# Designing a minibinder for an Ilumatobacter repeat protein

How do you grip a helical surface that is largely nonpolar, yet dotted with charges? Burying hydrocarbon is favorable when shapes match, but taking water away from a charged group is costly unless it finds a partner. That is the problem posed by this site on the Tetratrico peptide repeat group 5 domain-containing protein from Ilumatobacter.

Target sequence, possibly one domain of the protein: MNVVDTEIAELRSEVERNPNDSFLRCNLAQLLASVGDHQAAMLHLGAAMQHARGPVAAGCVVAAIRIVTDDYARLWQLPAPSPDVALLSA

Starting three-helix minibinder: MSSLDEFDEELIEEVKDLMEEAEEADPDEGKGVFQSLSDEDLEEIFELIQYLFELLRELKEELEEEN

Predicted complex (target, then binder):
Amino acid sequence: MNVVDTEIAELRSEVERNPNDSFLRCNLAQLLASVGDHQAAMLHLGAAMQHARGPVAAGCVVAAIRIVTDDYARLWQLPAPSPDVALLSA
Amino acid sequence: MSSLDEFDEELIEEVKDLMEEAEEADPDEGKGVFQSLSDEDLEEIFELIQYLFELLRELKEELEEEN
């Protein structure tokens, strides 16, 4: 029914068969992030980075930055900082 | 649990600047800046981002509990 959910399930199966394939984990993490599962995405990126080299490692870093940036954007807006954010978390 | 301070705010701004820099350079080369870094540098950046992620989640939990 949901195309992204089907792709996630297929990638999970591939990762189970190839647990040290950092490219597969990075792709899975990007799909998980696209559906909002940032915790699972970061876990797979962490595992991917243990074996990642070159372009795959760069992709993992970019994916992680986008996850954190997306989370942080919900607390403050780019055009003007919200009063709550500007006054710190105190 | 300590709250976020000025150090963490500067770090988040640097991450945003890096993403904007990569996107402004070329959409087809959105990863180009990071691909020119050594594997060692990429690992250091990733550990920093991972630390930020955990810190942000703890802060969100504190805000929901306190406010």

All structures and binding effects here are computed, and none has been tested by experiment. Each step edits the parent, meaning the best binder so far.

## Step 1. E9T/L59A/K60L

Q: What follows from E9T in helix 1 with L59A/K60L in helix 3?

A: Affinity is expected to stay about the same, so the parent remains. Unlike the lysine, Leu60 rests against target Asp71, Arg74 and Leu75, and binder Glu64 gains a salt bridge to Arg74. Binder positions 9 and 59 make no lasting contact before or after. The contacts do not explain why these gains bring no benefit.

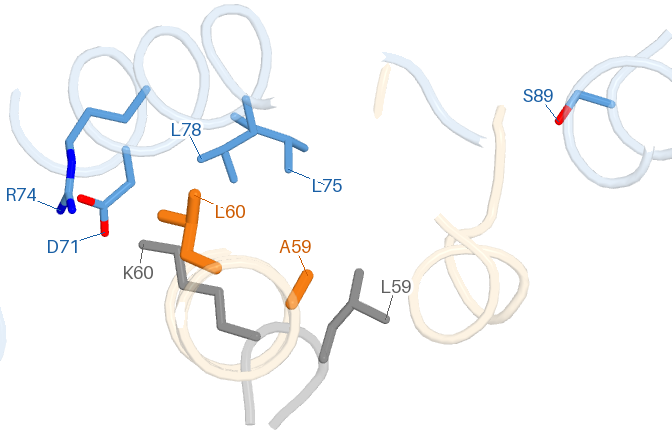
K60L/L59A, with old side chains in gray, new ones in orange, and target residues including Asp71, Arg74 and Leu75 in blue. Here and below, any dashes link polar atoms that lie close in one sampled model; some don't hold up in repeat predictions, and the text doesn't count them.

## Step 2. E23Q/F34L/L42K

Q: How does E23Q/F34L/L42K, one edit in each helix, fare?

A: It is expected to leave affinity essentially unchanged and is not kept. Binder Phe34 covers target Val61, Val62 and Ile65, whereas the smaller leucine meets Ala58 and Val61. Lys42 keeps target Ala57 and Ala58 but loses Val61. Gln23 newly reaches target Thr69 and Pro83, perhaps offsetting the losses.

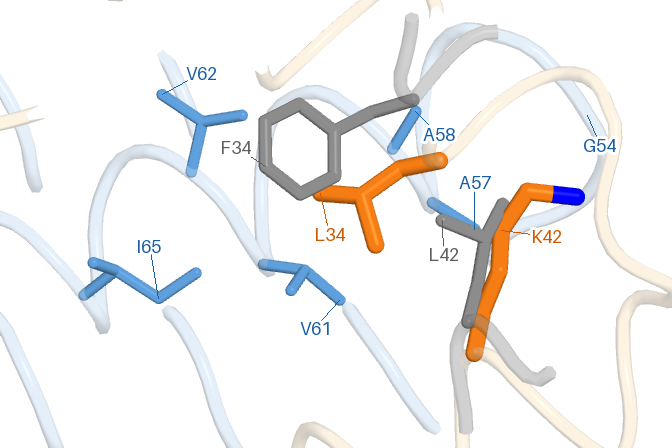
L42K/F34L beside target Ala57, Ala58, Val61, Val62 and Ile65.

## Step 3. E9P/I12V/K60A

Q: What about E9P/I12V in helix 1 with K60A in helix 3?

A: No real change in affinity is expected, and the parent stands. Binder position 9 remains off the interface, Val12 gives up faint contact with target Tyr72 and Trp76, and Ala60 just grazes target Leu75. These contacts are probably too marginal to matter much.

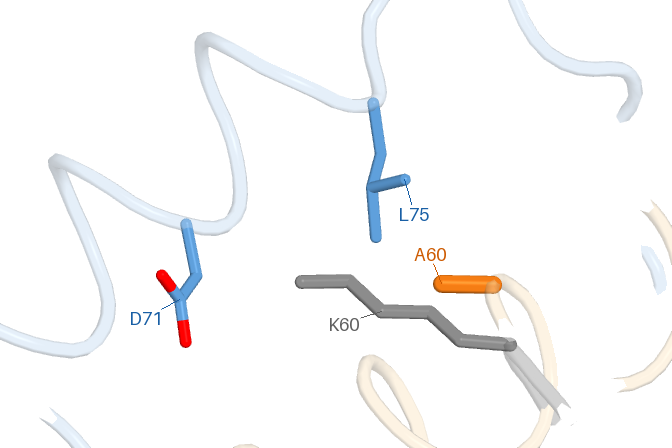
K60A beside target Asp71 and Leu75.

## Step 4. I49L/L59E/L63I

Q: What does I49L/L59E/L63I do along helix 3?

A: It is expected to enhance affinity and becomes the parent. Leu49 covers target Ala64, Ile65 and Val68, as isoleucine does. Two previously unengaged positions join in: Glu59 lies against target Leu75, and Ile63 against Leu75 and Leu78. Binder Glu23 also gains a salt bridge to target Arg66. A longer packed surface plausibly helps, though no single edit can be credited.

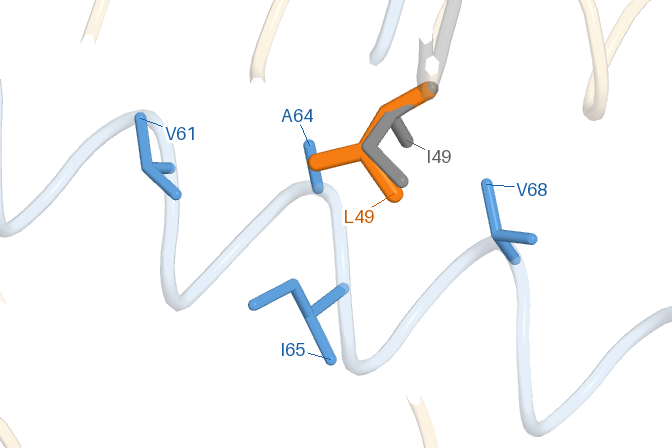
I49L beside target Val61, Ala64, Ile65 and Val68.

## Step 5. F34W/F53D/E59Y

Q: What happens when F34W in helix 2 joins F53D/E59Y in helix 3?

A: The combination is expected to reduce affinity and is dropped. Trp34 and Tyr59 keep their predecessors' partners. Binder Phe53, however, spans target His38, Gln39, Met42 and Ile67, while the short Asp53 meets Met42 and Val68 and sits near target Asp71. Lost packing and repulsion between the acids are likely costs.

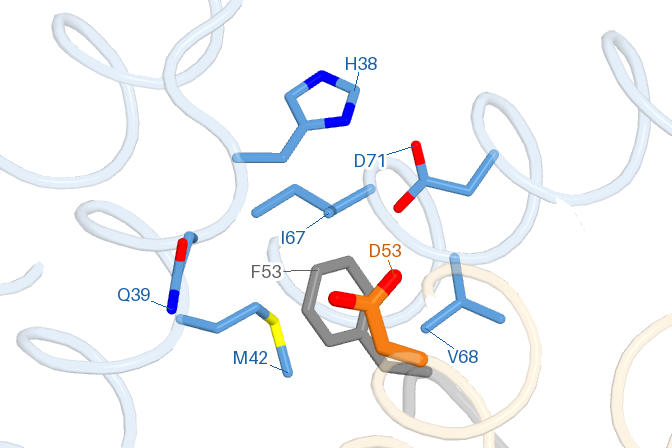
F53D among target His38, Gln39, Met42, Ile67 and Asp71.

## Step 6. M19K/F53Y

Q: M19K adds a charge to helix 1 and F53Y a hydroxyl to helix 3, with what result?

A: Reduced affinity is expected, so the parent stays. Tyr53 preserves the ring's contacts and adds a hydrogen bond to the backbone of target Gln39. Lys19 keeps target Ile65 but trades Val62 for Thr69, and binder Glu23 loses its salt bridge. Lysine may suit this nonpolar patch less than methionine does, but neither edit is tested alone.

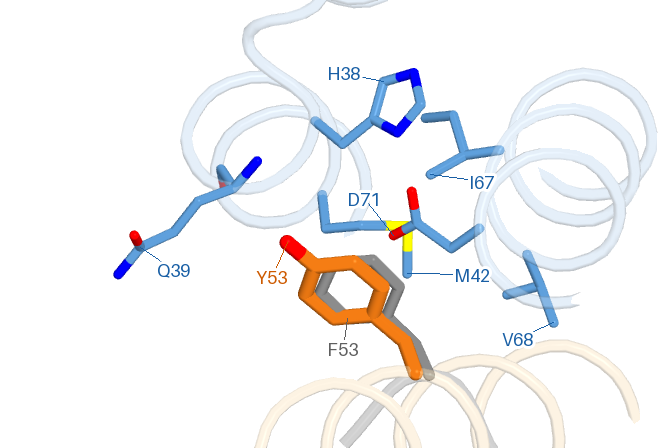
F53Y among target His38, Gln39, Met42 and Ile67.

## Step 7. I12K/E23Q/F53Q

Q: Where does I12K/E23Q in helix 1, plus F53Q in helix 3, lead?

A: This set is expected to reduce affinity and is discarded. Lys12 still lies against target Tyr72, but neutral Gln23 cannot keep the salt bridge to target Arg66. Gln53 hydrogen-bonds to target Asp71 while retaining only Met42 of the ring's partners. The new bond apparently cannot repay these losses.

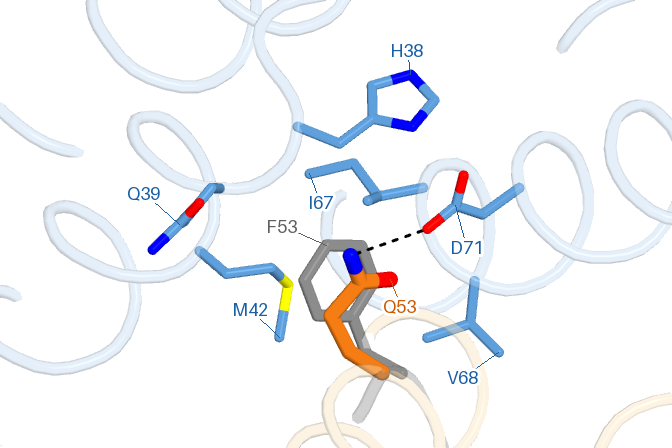
F53Q among target His38, Met42, Ile67 and Asp71.

## Step 8. E13A/M19E/L56E

Q: What if E13A/M19E moves an acid along helix 1 and L56E adds one to helix 3?

A: The edits are expected to reduce affinity, and the parent is retained. The binder shifts, and Ala13 loses a faint touch on target Tyr72. Glu19 leaves target Val62 and Ile65 for Thr69, while Glu56 leaves target Val68 and Asp71, keeps Tyr72 and gains Leu75. Carboxylates probably fit poorly against the original nonpolar and acidic neighbors.

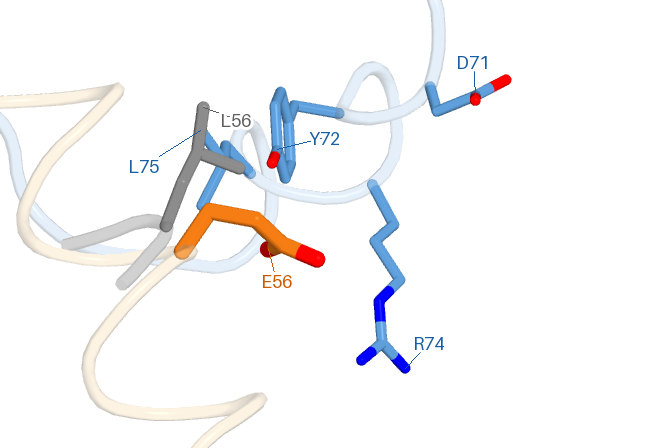
L56E near target Asp71, Tyr72 and Leu75, with the old binder overlaid on the new pose.

## Step 9. I45A/F46L/L56M

Q: How do the nonpolar swaps I45A/F46L/L56M fare in helix 3?

A: They are expected to reduce affinity sharply and are not kept. In the parent, Phe46 lies across target Met42, Leu45, Gly46, Met49 and Ala64, Ile45 grazes target Val61, and Leu56 meets target Val68, Asp71 and Tyr72. The variant cannot be placed reliably, so its contacts are unknown. Leucine may underfill the space beside the target's small glycine and alanine.

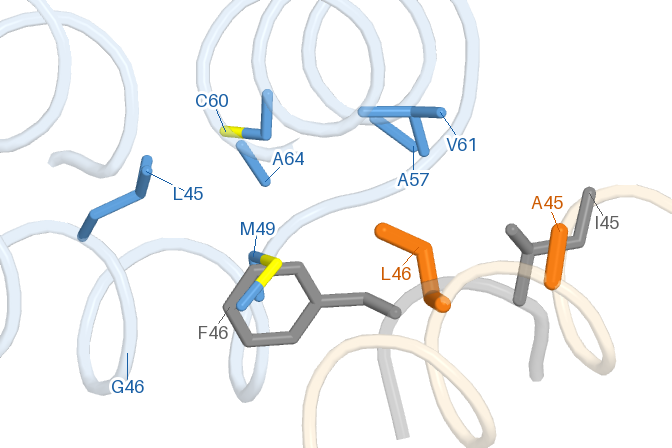
F46L/I45A with target Leu45, Gly46, Met49, Val61 and Ala64.

## Step 10. E29L/D39N/K60E

Q: What comes of altering charges through E29L in helix 2 and D39N/K60E in helix 3?

A: A large reduction in affinity is expected, so the parent continues. Its Glu29 pairs with target Arg66, its Asp39 lies against target Arg53 and hydrogen-bonds to the Gly54 backbone, and its Lys60 brushes target Leu75 and Leu78. Removing acids near both arginines is a plausible cause, though the variant has no dependable bound model.

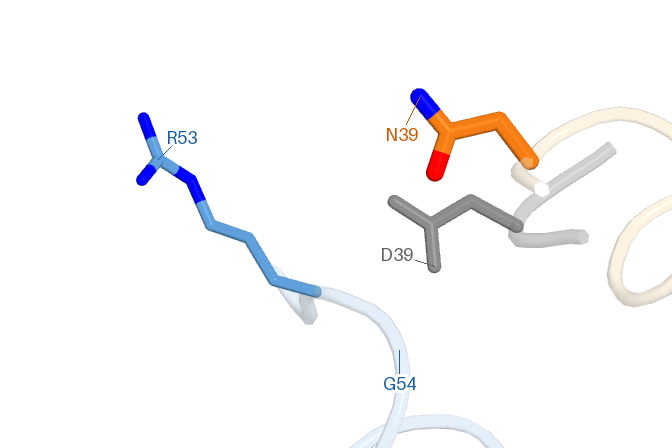
D39N with target Arg53 and Gly54.

## Step 11. F46M/L49W

Q: F46M/L49W removes one aromatic side chain from helix 3 and adds another, to what effect?

A: The pair is expected to reduce affinity greatly and is set aside. No trustworthy complex emerges, so the explanation rests on the parent. Flexible Met46 may not replace the flat ring over target Gly46, and bulky Trp49 may crowd target Ala64, Ile65 and Val68, where leucine fits.

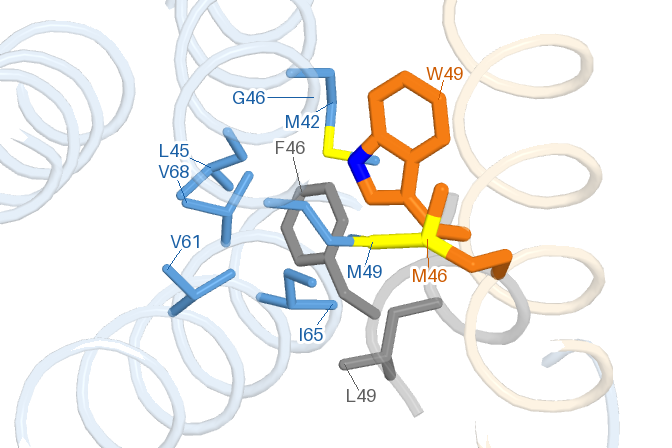
L49W/F46M with target Gly46, Met49, Ile65 and Val68.

## Step 12. E13L/L42V/K60L

Q: What is the effect of E13L in helix 1 with L42V/K60L in helix 3?

A: Strongly reduced affinity is expected, and the parent stays. Its Leu42 covers target Ala57, Ala58 and Val61, while its Glu13 and Lys60 only skim the target. The variant's placement is uncertain. Since lysine at 42 and leucine at 60 are tolerated on the starting design, valine's short reach and poorer helix preference are suspects, although E13L cannot be excluded.

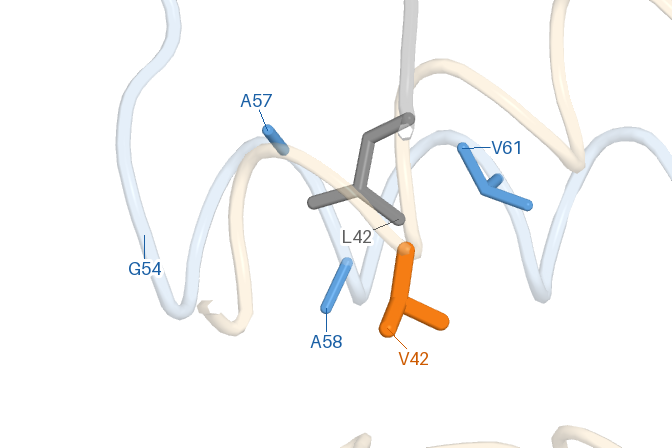
L42V near target Ala57, Ala58 and Val61, with the variant overlaid on the parent's pose.

## Step 13. E23Y/I63E

Q: How does the binder respond to E23Y in helix 1 and I63E in helix 3?

A: These edits are expected to reduce affinity and are dropped. The binder shifts, Tyr23 merely brushes target Arg66 in place of a salt bridge, and Glu63 lets go of target Leu75 and Leu78. Each probably removes a chemical match, one electrostatic and one hydrophobic.

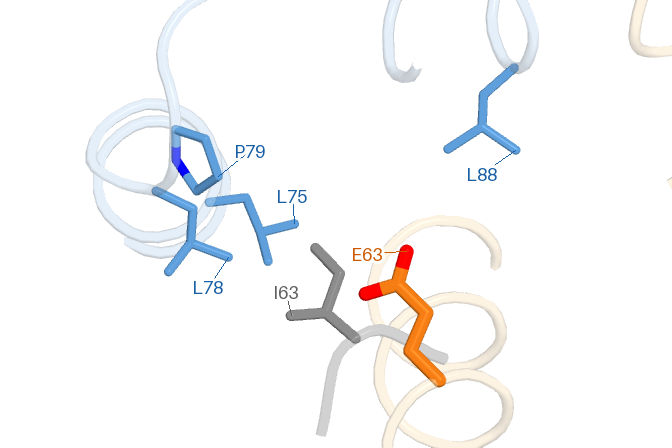
I63E with target Leu75, Leu78, Pro79 and Leu88.

## Step 14. I45T/F46V

Q: What follows from the adjacent helix 3 edits I45T/F46V?

A: They are expected to reduce affinity severely, leaving the parent in place. No reliable binding arrangement is found. Ile45 only grazes target Val61, so losing the broad reach of binder Phe46 is the likelier cause. Leucine, methionine and valine at 46 all accompany large predicted losses, though always alongside other edits.

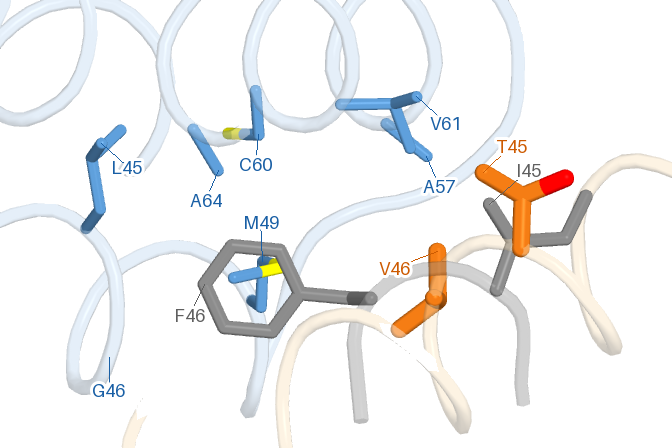
F46V/I45T with target Leu45, Gly46, Met49, Val61 and Ala64.

## Step 15. P27D/G30L

Q: What does P27D/G30L do in helix 2?

A: Enhanced affinity is expected, and this variant becomes the parent. Neither original residue holds the target, but both replacements press against target Val62, and Asp27 forms a salt bridge with target Arg66. The binder shifts, its Ala22 and Ala25 backbones hydrogen-bond to Arg66, and some helix 1 packing is lost. Covering the valine and satisfying the arginine seem to outweigh that loss.

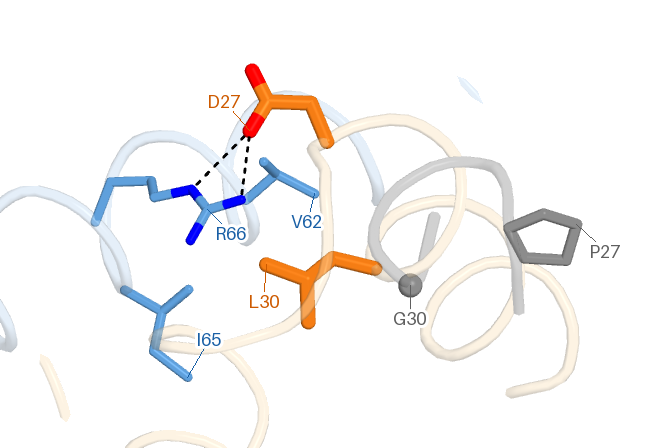
P27D/G30L near target Val62, Ile65 and Arg66, with the old binder overlaid on the new pose.

## Step 16. K31G/F53R

Q: What about K31G in helix 2 with F53R in helix 3?

A: This pair is expected to reduce affinity and is not adopted. Arg53 forms a salt bridge with target Asp71 and a hydrogen bond to Gln39, but loses Ile67, while binder Arg57 loses its own bond to Gln39. Gly31 keeps only some of lysine's faint contacts and may loosen its helix. Either edit could outweigh the new charge pair.

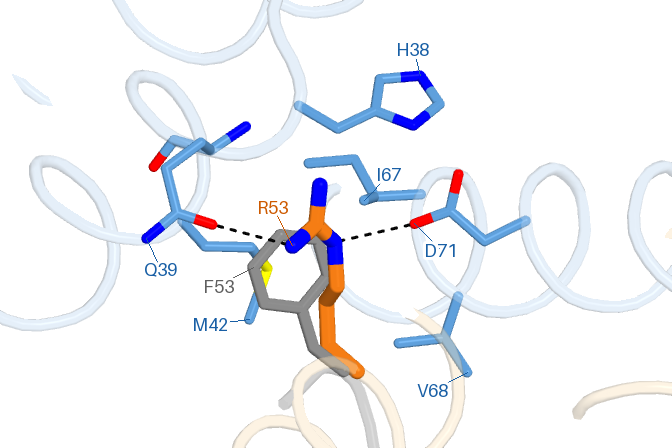
F53R among target His38, Gln39, Met42, Ile67 and Asp71.

## Step 17. L18Q/L49Y/F53L

Q: How does L18Q in helix 1 combine with L49Y/F53L in helix 3?

A: Together they are expected to reduce affinity, so the parent holds. Binder position 18 grazes target Ile65 either way. Tyr49 loses target Ala64, Leu53 trades target Gln39 for Asp71, and binder Asp39 loses its salt bridge to target Arg53. Moving the ring from 53 to 49 probably worsens the fit.

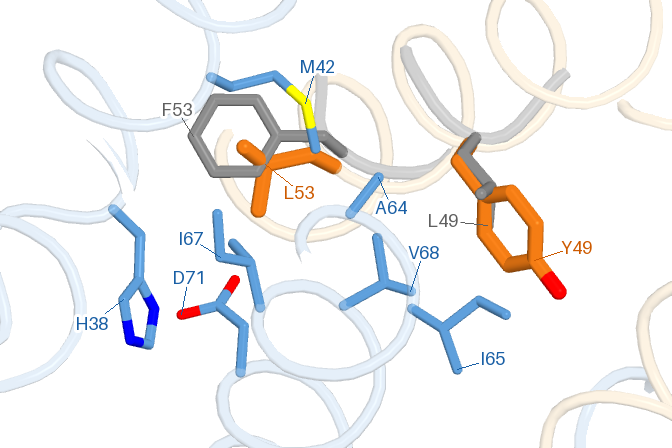
F53L/L49Y with target His38, Met42, Ala64, Ile65 and Val68.

## Step 18. K16L/A25M/E65A

Q: What results from K16L in helix 1, A25M in the following loop and E65A in helix 3?

A: The set is expected to enhance affinity and is carried forward. Leu16 touches target Leu88 more lightly than lysine does, Met25 keeps the backbone bond to target Arg66, and binder position 65 stays unengaged. These contacts do not explain the gain. It may be indirect, since binder Lys31, Leu42 and Ile63 gain packing against target Pro55, Ala58 and Pro81, respectively.

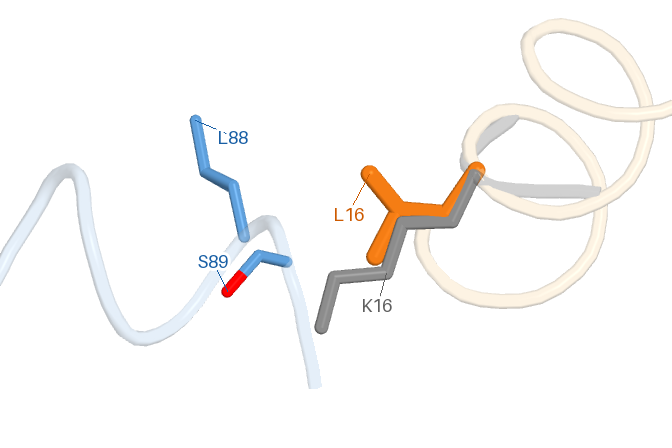
K16L beside target Leu88 and Ser89.

## What this target wants

The best design, from step 18, carries K16L/A25M/P27D/G30L/I49L/L59E/L63I/E65A, which together are expected to enhance affinity greatly over the start. Its interface is modeled with confidence.

Final sequence: MSSLDEFDEELIEEVLDLMEEAEEMDDDELKGVFQSLSDEDLEEIFELLQYLFELLREEKEEIEAEN

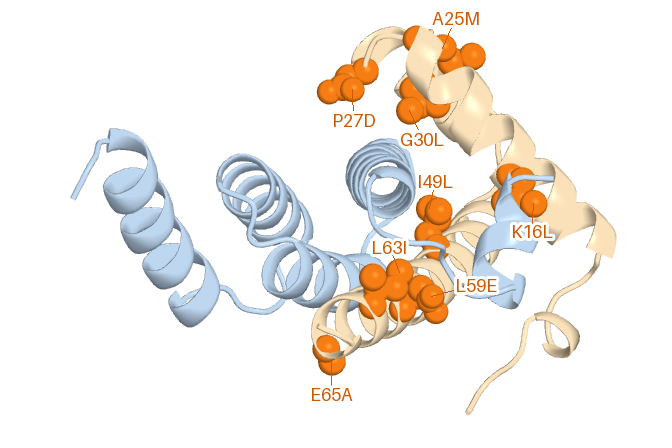
The final complex, with the target pale blue, the binder pale orange and side chains that differ from the start as orange spheres.

The predictions favor a nonpolar stripe along binder helix 3, although combined edits make each position's role an inference. Phenylalanine suits position 46, over target Gly46 and Ala64, and position 53, against target Met42 and Ile67. Leucines at 42, 49 and 56 fill out the stripe, and Ile63 extends it to target Leu78, Pro79 and Pro81. Binder Met19, Leu30 and Phe34 cover the adjoining patch around target Val62 and Ile65.

At the edges, the models favor acids with specific partners: binder Asp27 with target Arg66, Asp39 with target Arg53 and the Gly54 backbone, and Glu59 with target Ser82. The binder backbone at 22 and 25 also holds Arg66.

The predictions disfavor designs that replace either helix 3 phenylalanine, put a large ring at 49, shorten 42 to valine, add charge at 19, 56 or 63, or remove the acids facing the target's arginines. They favor added polar bonds where the nonpolar core of the interface stays covered.